Student: The target is antibiotic biosynthesis monooxygenase from Actinomycetes.

Target sequence: MILRLWRGWTDPDLTAAYEELLTGRIAPAIMARGIPGLHDLTVLRRHPQELDPAEGGEVLTAMTFADLDAVAAFTGGDPRASVVPPAARALLTRFDAHSQHYTTVQRFGG

Starting binder: MKNLSKEQKEEIHRIADYYIAEIEKETNKPLNKGKKEGDPKLIRKAVFLQFILQDPLNQIKEAYQ

The predicted pose of the binder on its target:
């Protein structure tokens, strides 16, 4: 099980537009591809109190995959490559040049 | 579906790239206006339209590369 993380930052007045684009269009389109081994996608907003007020918003996309081959199928080759549609890029001030991948060692819960 | 030649895949990419660029040109007009005027509704419409129109072309390129 691979956890893929990717962060984007926006100016404060564009955070809502970015979240709406991500949750309303981009994430649904990714899930609709039916990529084997892509299990889920979660969109998370960092608590604004943790951010420098000048940086606006930070939004994290967290995806779970069966393995790195499934990640490569999503990216079209290199697993580390960012997948940033031009429409999203137009709203972002900066973003992770590469996504981070973590192998699940153990989960504790429930 | 029949496998495509290298030349056919390149033609698909050229056609897709042409429309991706044309879509960007048209959607950048309302996008840039919305940014300049501070109009969040116009910004949202522009980026939603750009994504909906470009994403299937990008998926087609991915499928044939």

Tutor: Every structure and binding outcome here is a computed prediction, and none comes from an assay.

Student: What does the binder mutation F51Y do?

Tutor: F51, on the binder's second helix, rests against target R25, I26, A29 and P85. The mutant ranks lower than the start, which stays our reference. It has no reliable placement, but the added hydroxyl may be costly to bury on this largely nonpolar patch.

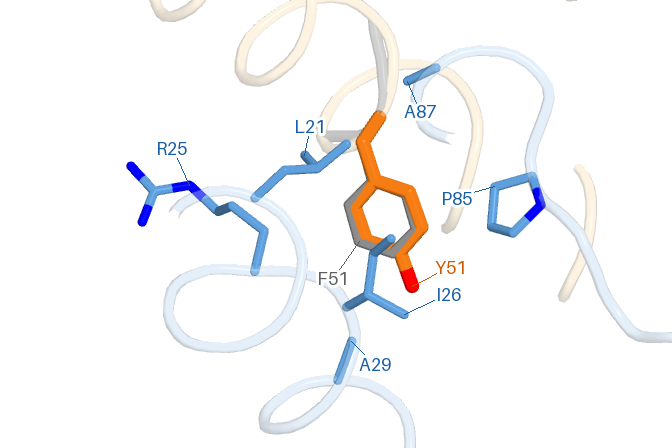
F51Y near target R25, I26, A29 and P85, with the old side chain gray, the new one orange and target residues blue. Here and below, any dashes link polar atoms that lie close in one sampled model; a bond that most other predictions lack is treated as absent in the text.

Student: And Q54M?

Tutor: Q54 only grazes target P86. Computed binding is about level, so the reference stays. Methionine settles against P86, and binder Q50 gains a hydrogen bond to the target's A87 backbone, without evident benefit.

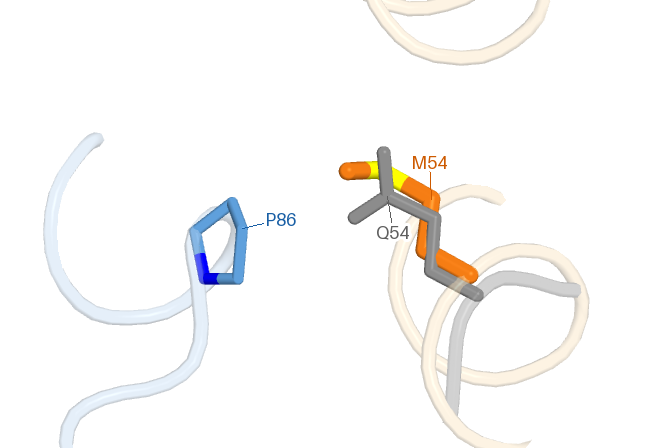
Q54M beside target P86.

Student: What about V47Y with F51D?

Tutor: V47 touches target L21 and L91, and F51 covers the patch around target I26. The pair is predicted to destabilize the complex greatly, and no dependable structure emerges. Crowding at 47 or a buried charge at 51 could be responsible.

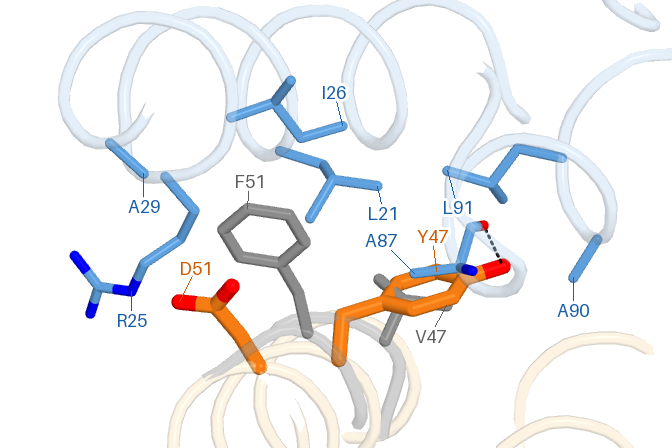
V47Y and F51D among target L21, R25, I26 and L91.

Student: How does D55I fare?

Tutor: D55 hardly reaches target A29. This mutant ranks far lower, with no trustworthy pose. So faint a contact doesn't explain the drop; perhaps the position needs a polar or negatively charged side chain.

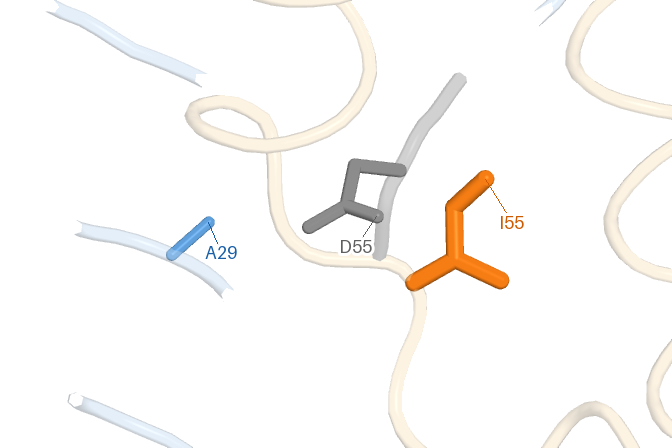
D55I laid onto the reference pose, near target A29.

Student: Q50M together with F51I?

Tutor: Q50 lies against target A87, and F51 against the I26 patch. Computed binding goes down, and the binding geometry is uncertain. Isoleucine may not replace the ring's broad surface, though either mutation could be at fault.

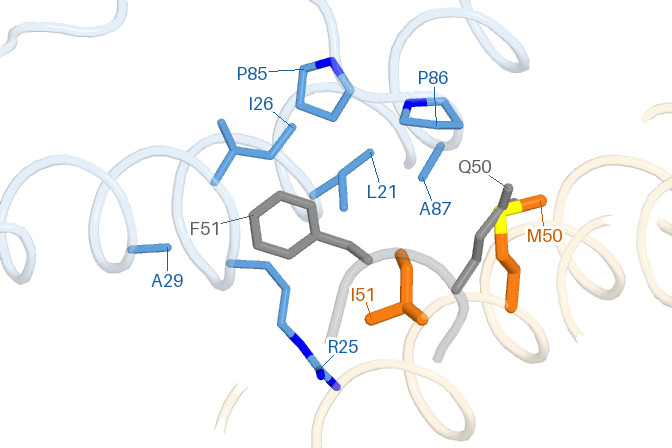
Q50M and F51I with target R25, I26, P85 and A87.

Student: What happens with I43V and R44K?

Tutor: I43 touches target L14, while R44 forms a salt bridge with target E20. The mutant ranks higher and becomes the reference. V43 still meets L14, and K44 keeps the bridge while packing against target A17 and E20. Binder L31 now reaches target A90, and target A87 gains a contact with binder V47 and a backbone hydrogen bond with binder Q50. The binder may seat more snugly, but neither mutation can be credited alone.

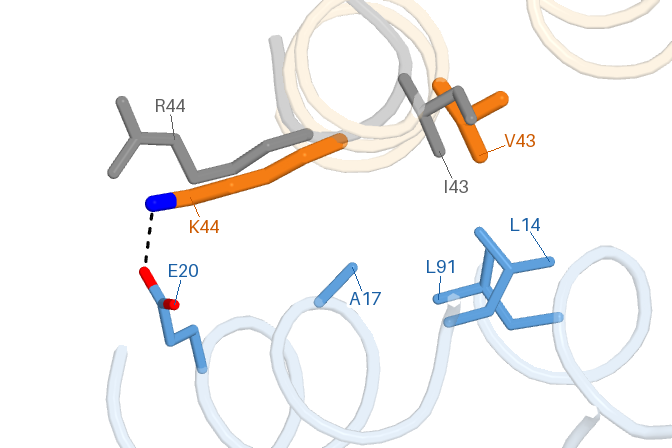
I43V and R44K beside target L14, A17 and E20.

Student: And F48W with F51A?

Tutor: F48 lies across target E20, L21 and R25, next to F51 on the I26 patch. By the model, this mutant is much less likely to bind, and it cannot be placed confidently. Alanine probably leaves a gap that a bigger ring at 48 cannot fill.

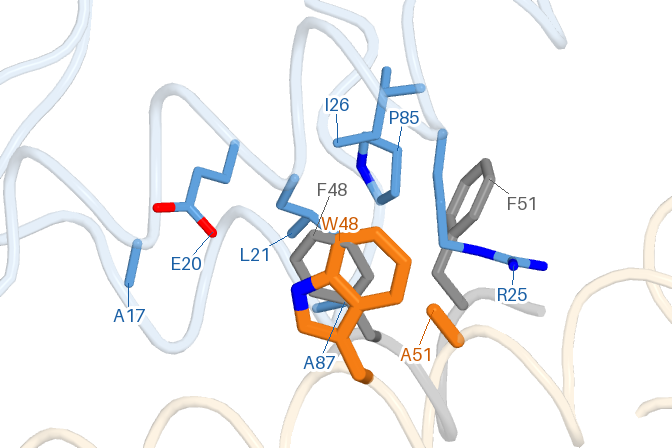
F48W and F51A near target E20, L21, R25 and I26.

Student: What about K35F and F51I?

Tutor: K35, on the binder's first helix, hydrogen-bonds to the backbone of target A90; F51 again covers the I26 patch. Computed binding falls sharply, leaving no clear pose. Phenylalanine's side chain cannot make that hydrogen bond, which may compound the loss of the ring at 51.

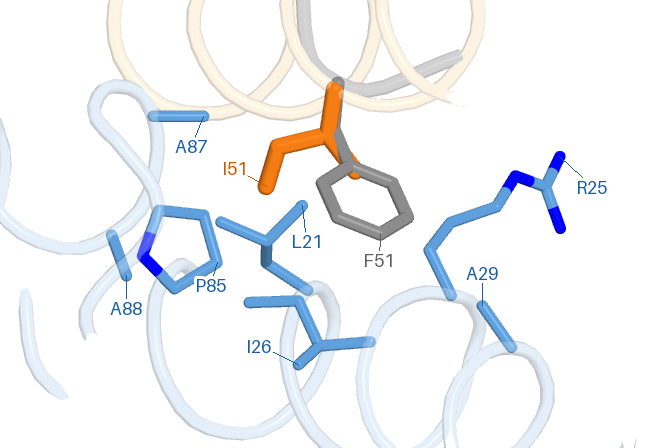
F51I laid onto the reference pose, among target R25, I26, A29 and P85.

Student: V47F plus F51L?

Tutor: V47 now touches target L21, A87 and L91, with F51 nearby on the I26 patch. The pair ranks far lower, and its contacts are unresolved. Both new residues are hydrophobic, suggesting that size and shape matter too.

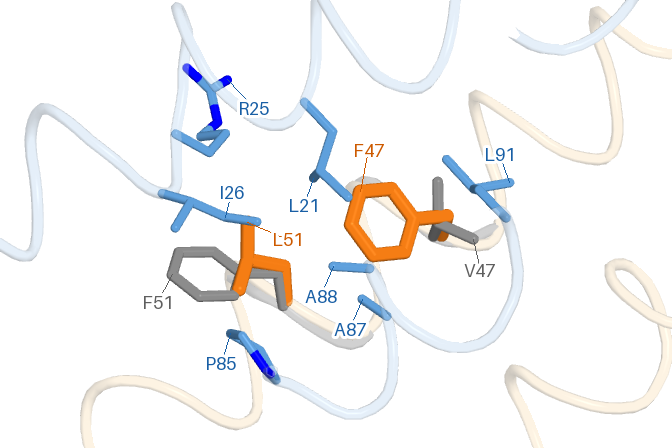
V47F and F51L overlaid on the reference pose, with target L21, I26, A87 and L91.

Student: How do P40R and I52W do?

Tutor: P40 skims target D13 and L14, and I52 leans on target R25. The mutations are predicted to destabilize the complex. R40 gains a salt bridge to D13, as binder E62 does to target R33, but W52 holds no steady contact. Losing the R25 contact, or proline's rigidity, may outweigh the new bridges.

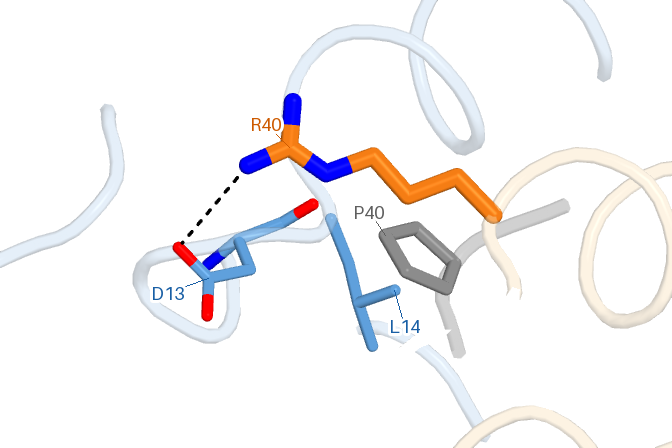
P40R beside target D13 and L14.

Student: And I52D alone?

Tutor: It replaces that same nonpolar contact with target R25. Computed binding goes up, making this the reference. D52 still lies against R25 and adds a salt bridge, so pairing with arginine's positive charge is the likely gain. Binder E62 also bridges to target R33, although binder K44 and V47 lose their packing against target E20 and L21, respectively.

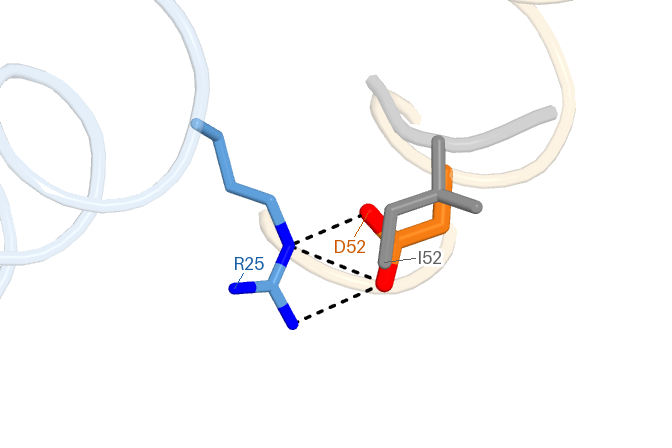
I52D beside target R25.

Student: What comes of Q50F with D52N?

Tutor: Q50 touches target A87 and hydrogen-bonds to its backbone, while D52 pairs with target R25. The model finds this mutant far less likely to bind and offers no convincing arrangement. The new side chains can supply neither that hydrogen bond nor the salt bridge, and either loss could matter.

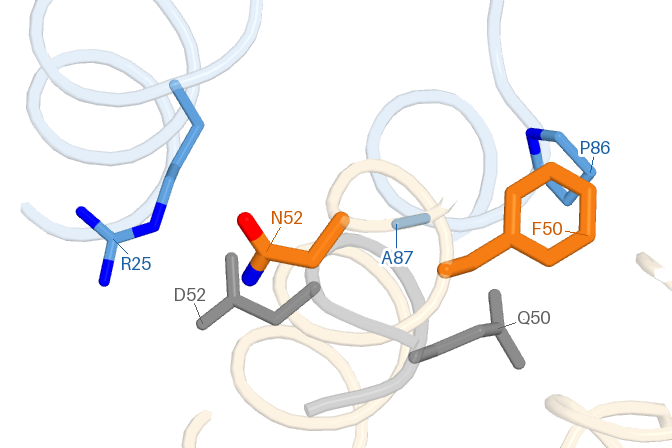
Q50F and D52N laid onto the reference pose, near target R25, P86 and A87.

Student: P40Y and E62Y?

Tutor: In this reference P40 contacts target D13, and E62 forms its salt bridge with target R33. The mutant ranks much lower. Its pose is uncertain, but removing the charge at 62 or adding bulk at 40 could explain that.

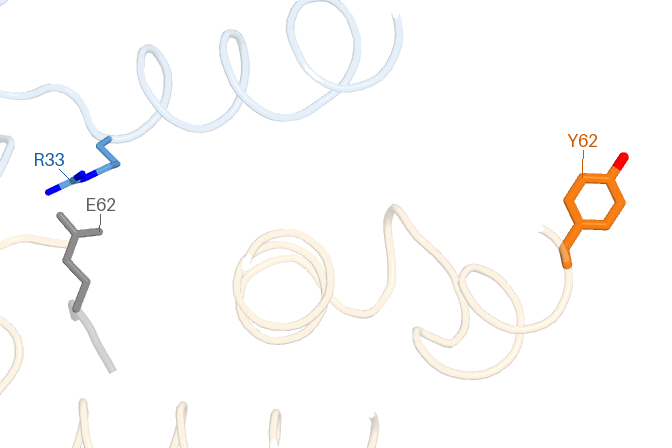
E62Y overlaid on the reference pose, beside target R33.

Student: What about L31A with E62L?

Tutor: L31 rests on target A90, and E62 pairs with target R33. Together the mutations are predicted to destabilize the complex strongly, with no reliable structure to inspect. Alanine may fall short of A90, and leucine has no charge to offer R33.

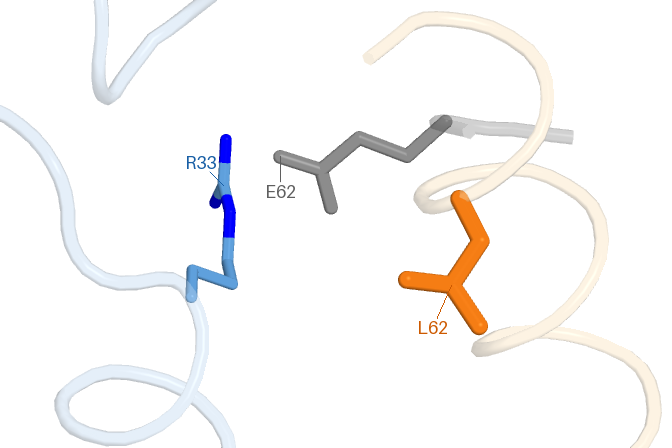
E62L laid onto the reference pose, next to target R33.

Student: How does D55E compare?

Tutor: D55 still just brushes target A29. The ranking is essentially unchanged, and the reference stays. Glutamate makes equally little contact. Given the isoleucine result, charge or polarity seems to matter more here than packing.

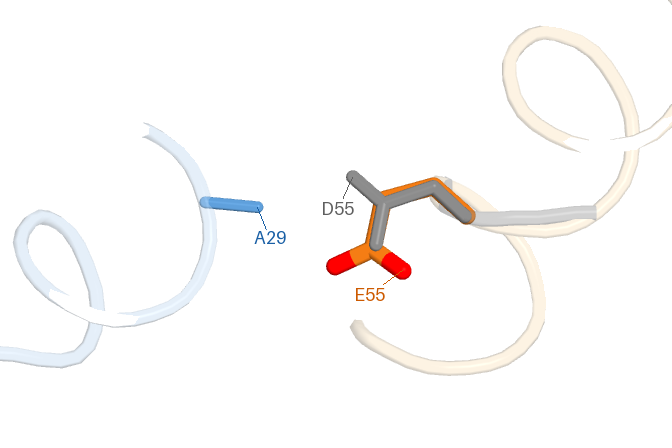
D55E near target A29.

Student: And L31I with K44R?

Tutor: L31 meets target A90, while K44 touches target A17 and bridges to target E20. The pair is predicted to stabilize the complex and becomes the reference. Both new residues keep those contacts, and binder E24 now packs against target P86. A subtle change in fit may be responsible. Since swaps in both directions at 44 accompany gains, each alongside another mutation, neither arginine nor lysine is shown to be superior.

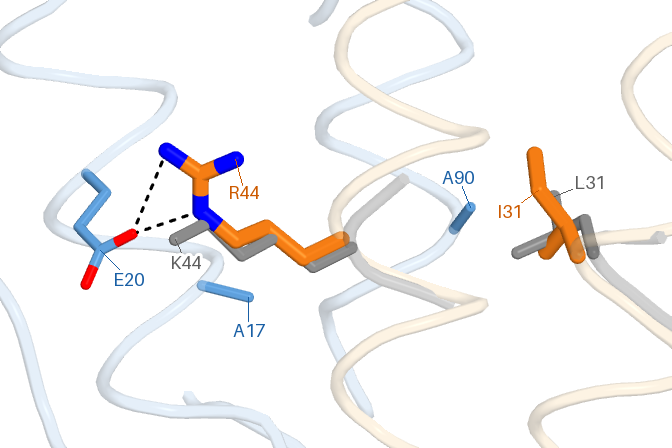
L31I and K44R with target A17, E20 and A90.

Student: What do E24S and R44H do?

Tutor: E24 lies against target P86, and R44 touches target A17 and pairs with target E20. Computed binding goes down. S24 scarcely reaches P86; H44 keeps A17 but makes a hydrogen bond to E20 in place of the salt bridge. Serine's short reach and histidine's mostly neutral state may both contribute.

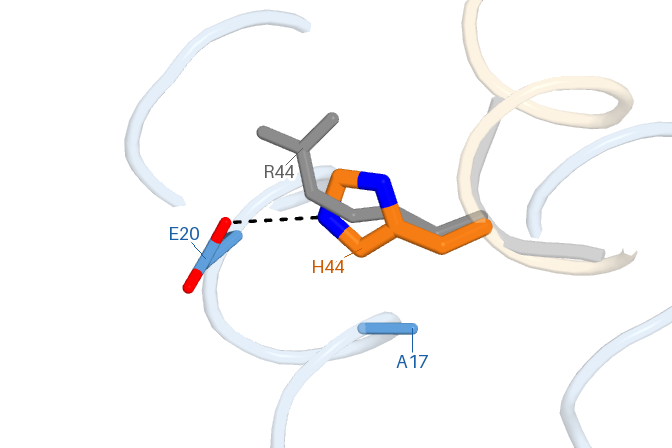
R44H beside target A17 and E20.

Student: Which design ranks highest overall?

Tutor: The reference reached through L31I and K44R. It ranks far above the start, with a confidently predicted interface. Position 44 is arginine again, so its net mutations are L31I, I43V and I52D.

Final binder: MKNLSKEQKEEIHRIADYYIAEIEKETNKPINKGKKEGDPKLVRKAVFLQFDLQDPLNQIKEAYQ

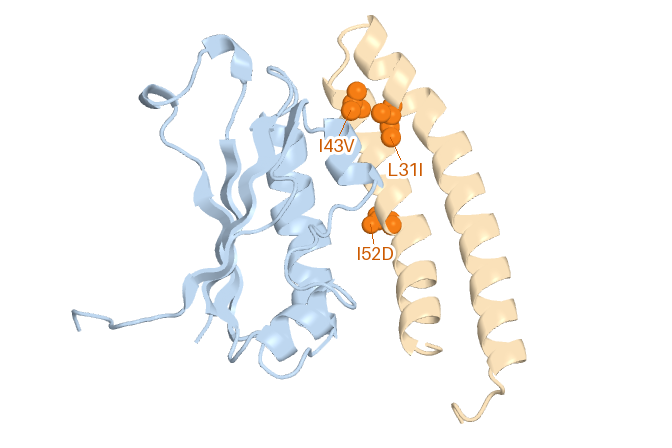
The final complex, with the target pale blue, the binder pale orange and side chains that differ from the start as orange spheres.

Student: So what does this target want from a binder?

Tutor: The predictions favor a hydrophobic core on the binder's second helix: V43 on target L14, V47 on target A87 and L91, and F48 and F51 over the region around target L21, R25 and I26. The first helix adds I31 against target A90 and E24 against target P86. Binder K35 and Q50 supply hydrogen bonds to the target backbone at A90 and A87.

Around that core, they favor complementary charges: arginine or lysine at 44 for target E20, aspartate at 52 for target R25, and glutamate at 62 for target R33. Of these, only the gain at 52 is isolated by a single mutation.

They argue against replacing binder F51, since every mutant lacking it ranks lower, and against isoleucine at 55, where either acidic residue serves. Aromatic rings at 47 or 50 and neutral replacements for the salt-bridging residues also look unfavorable, though that evidence comes from paired mutations.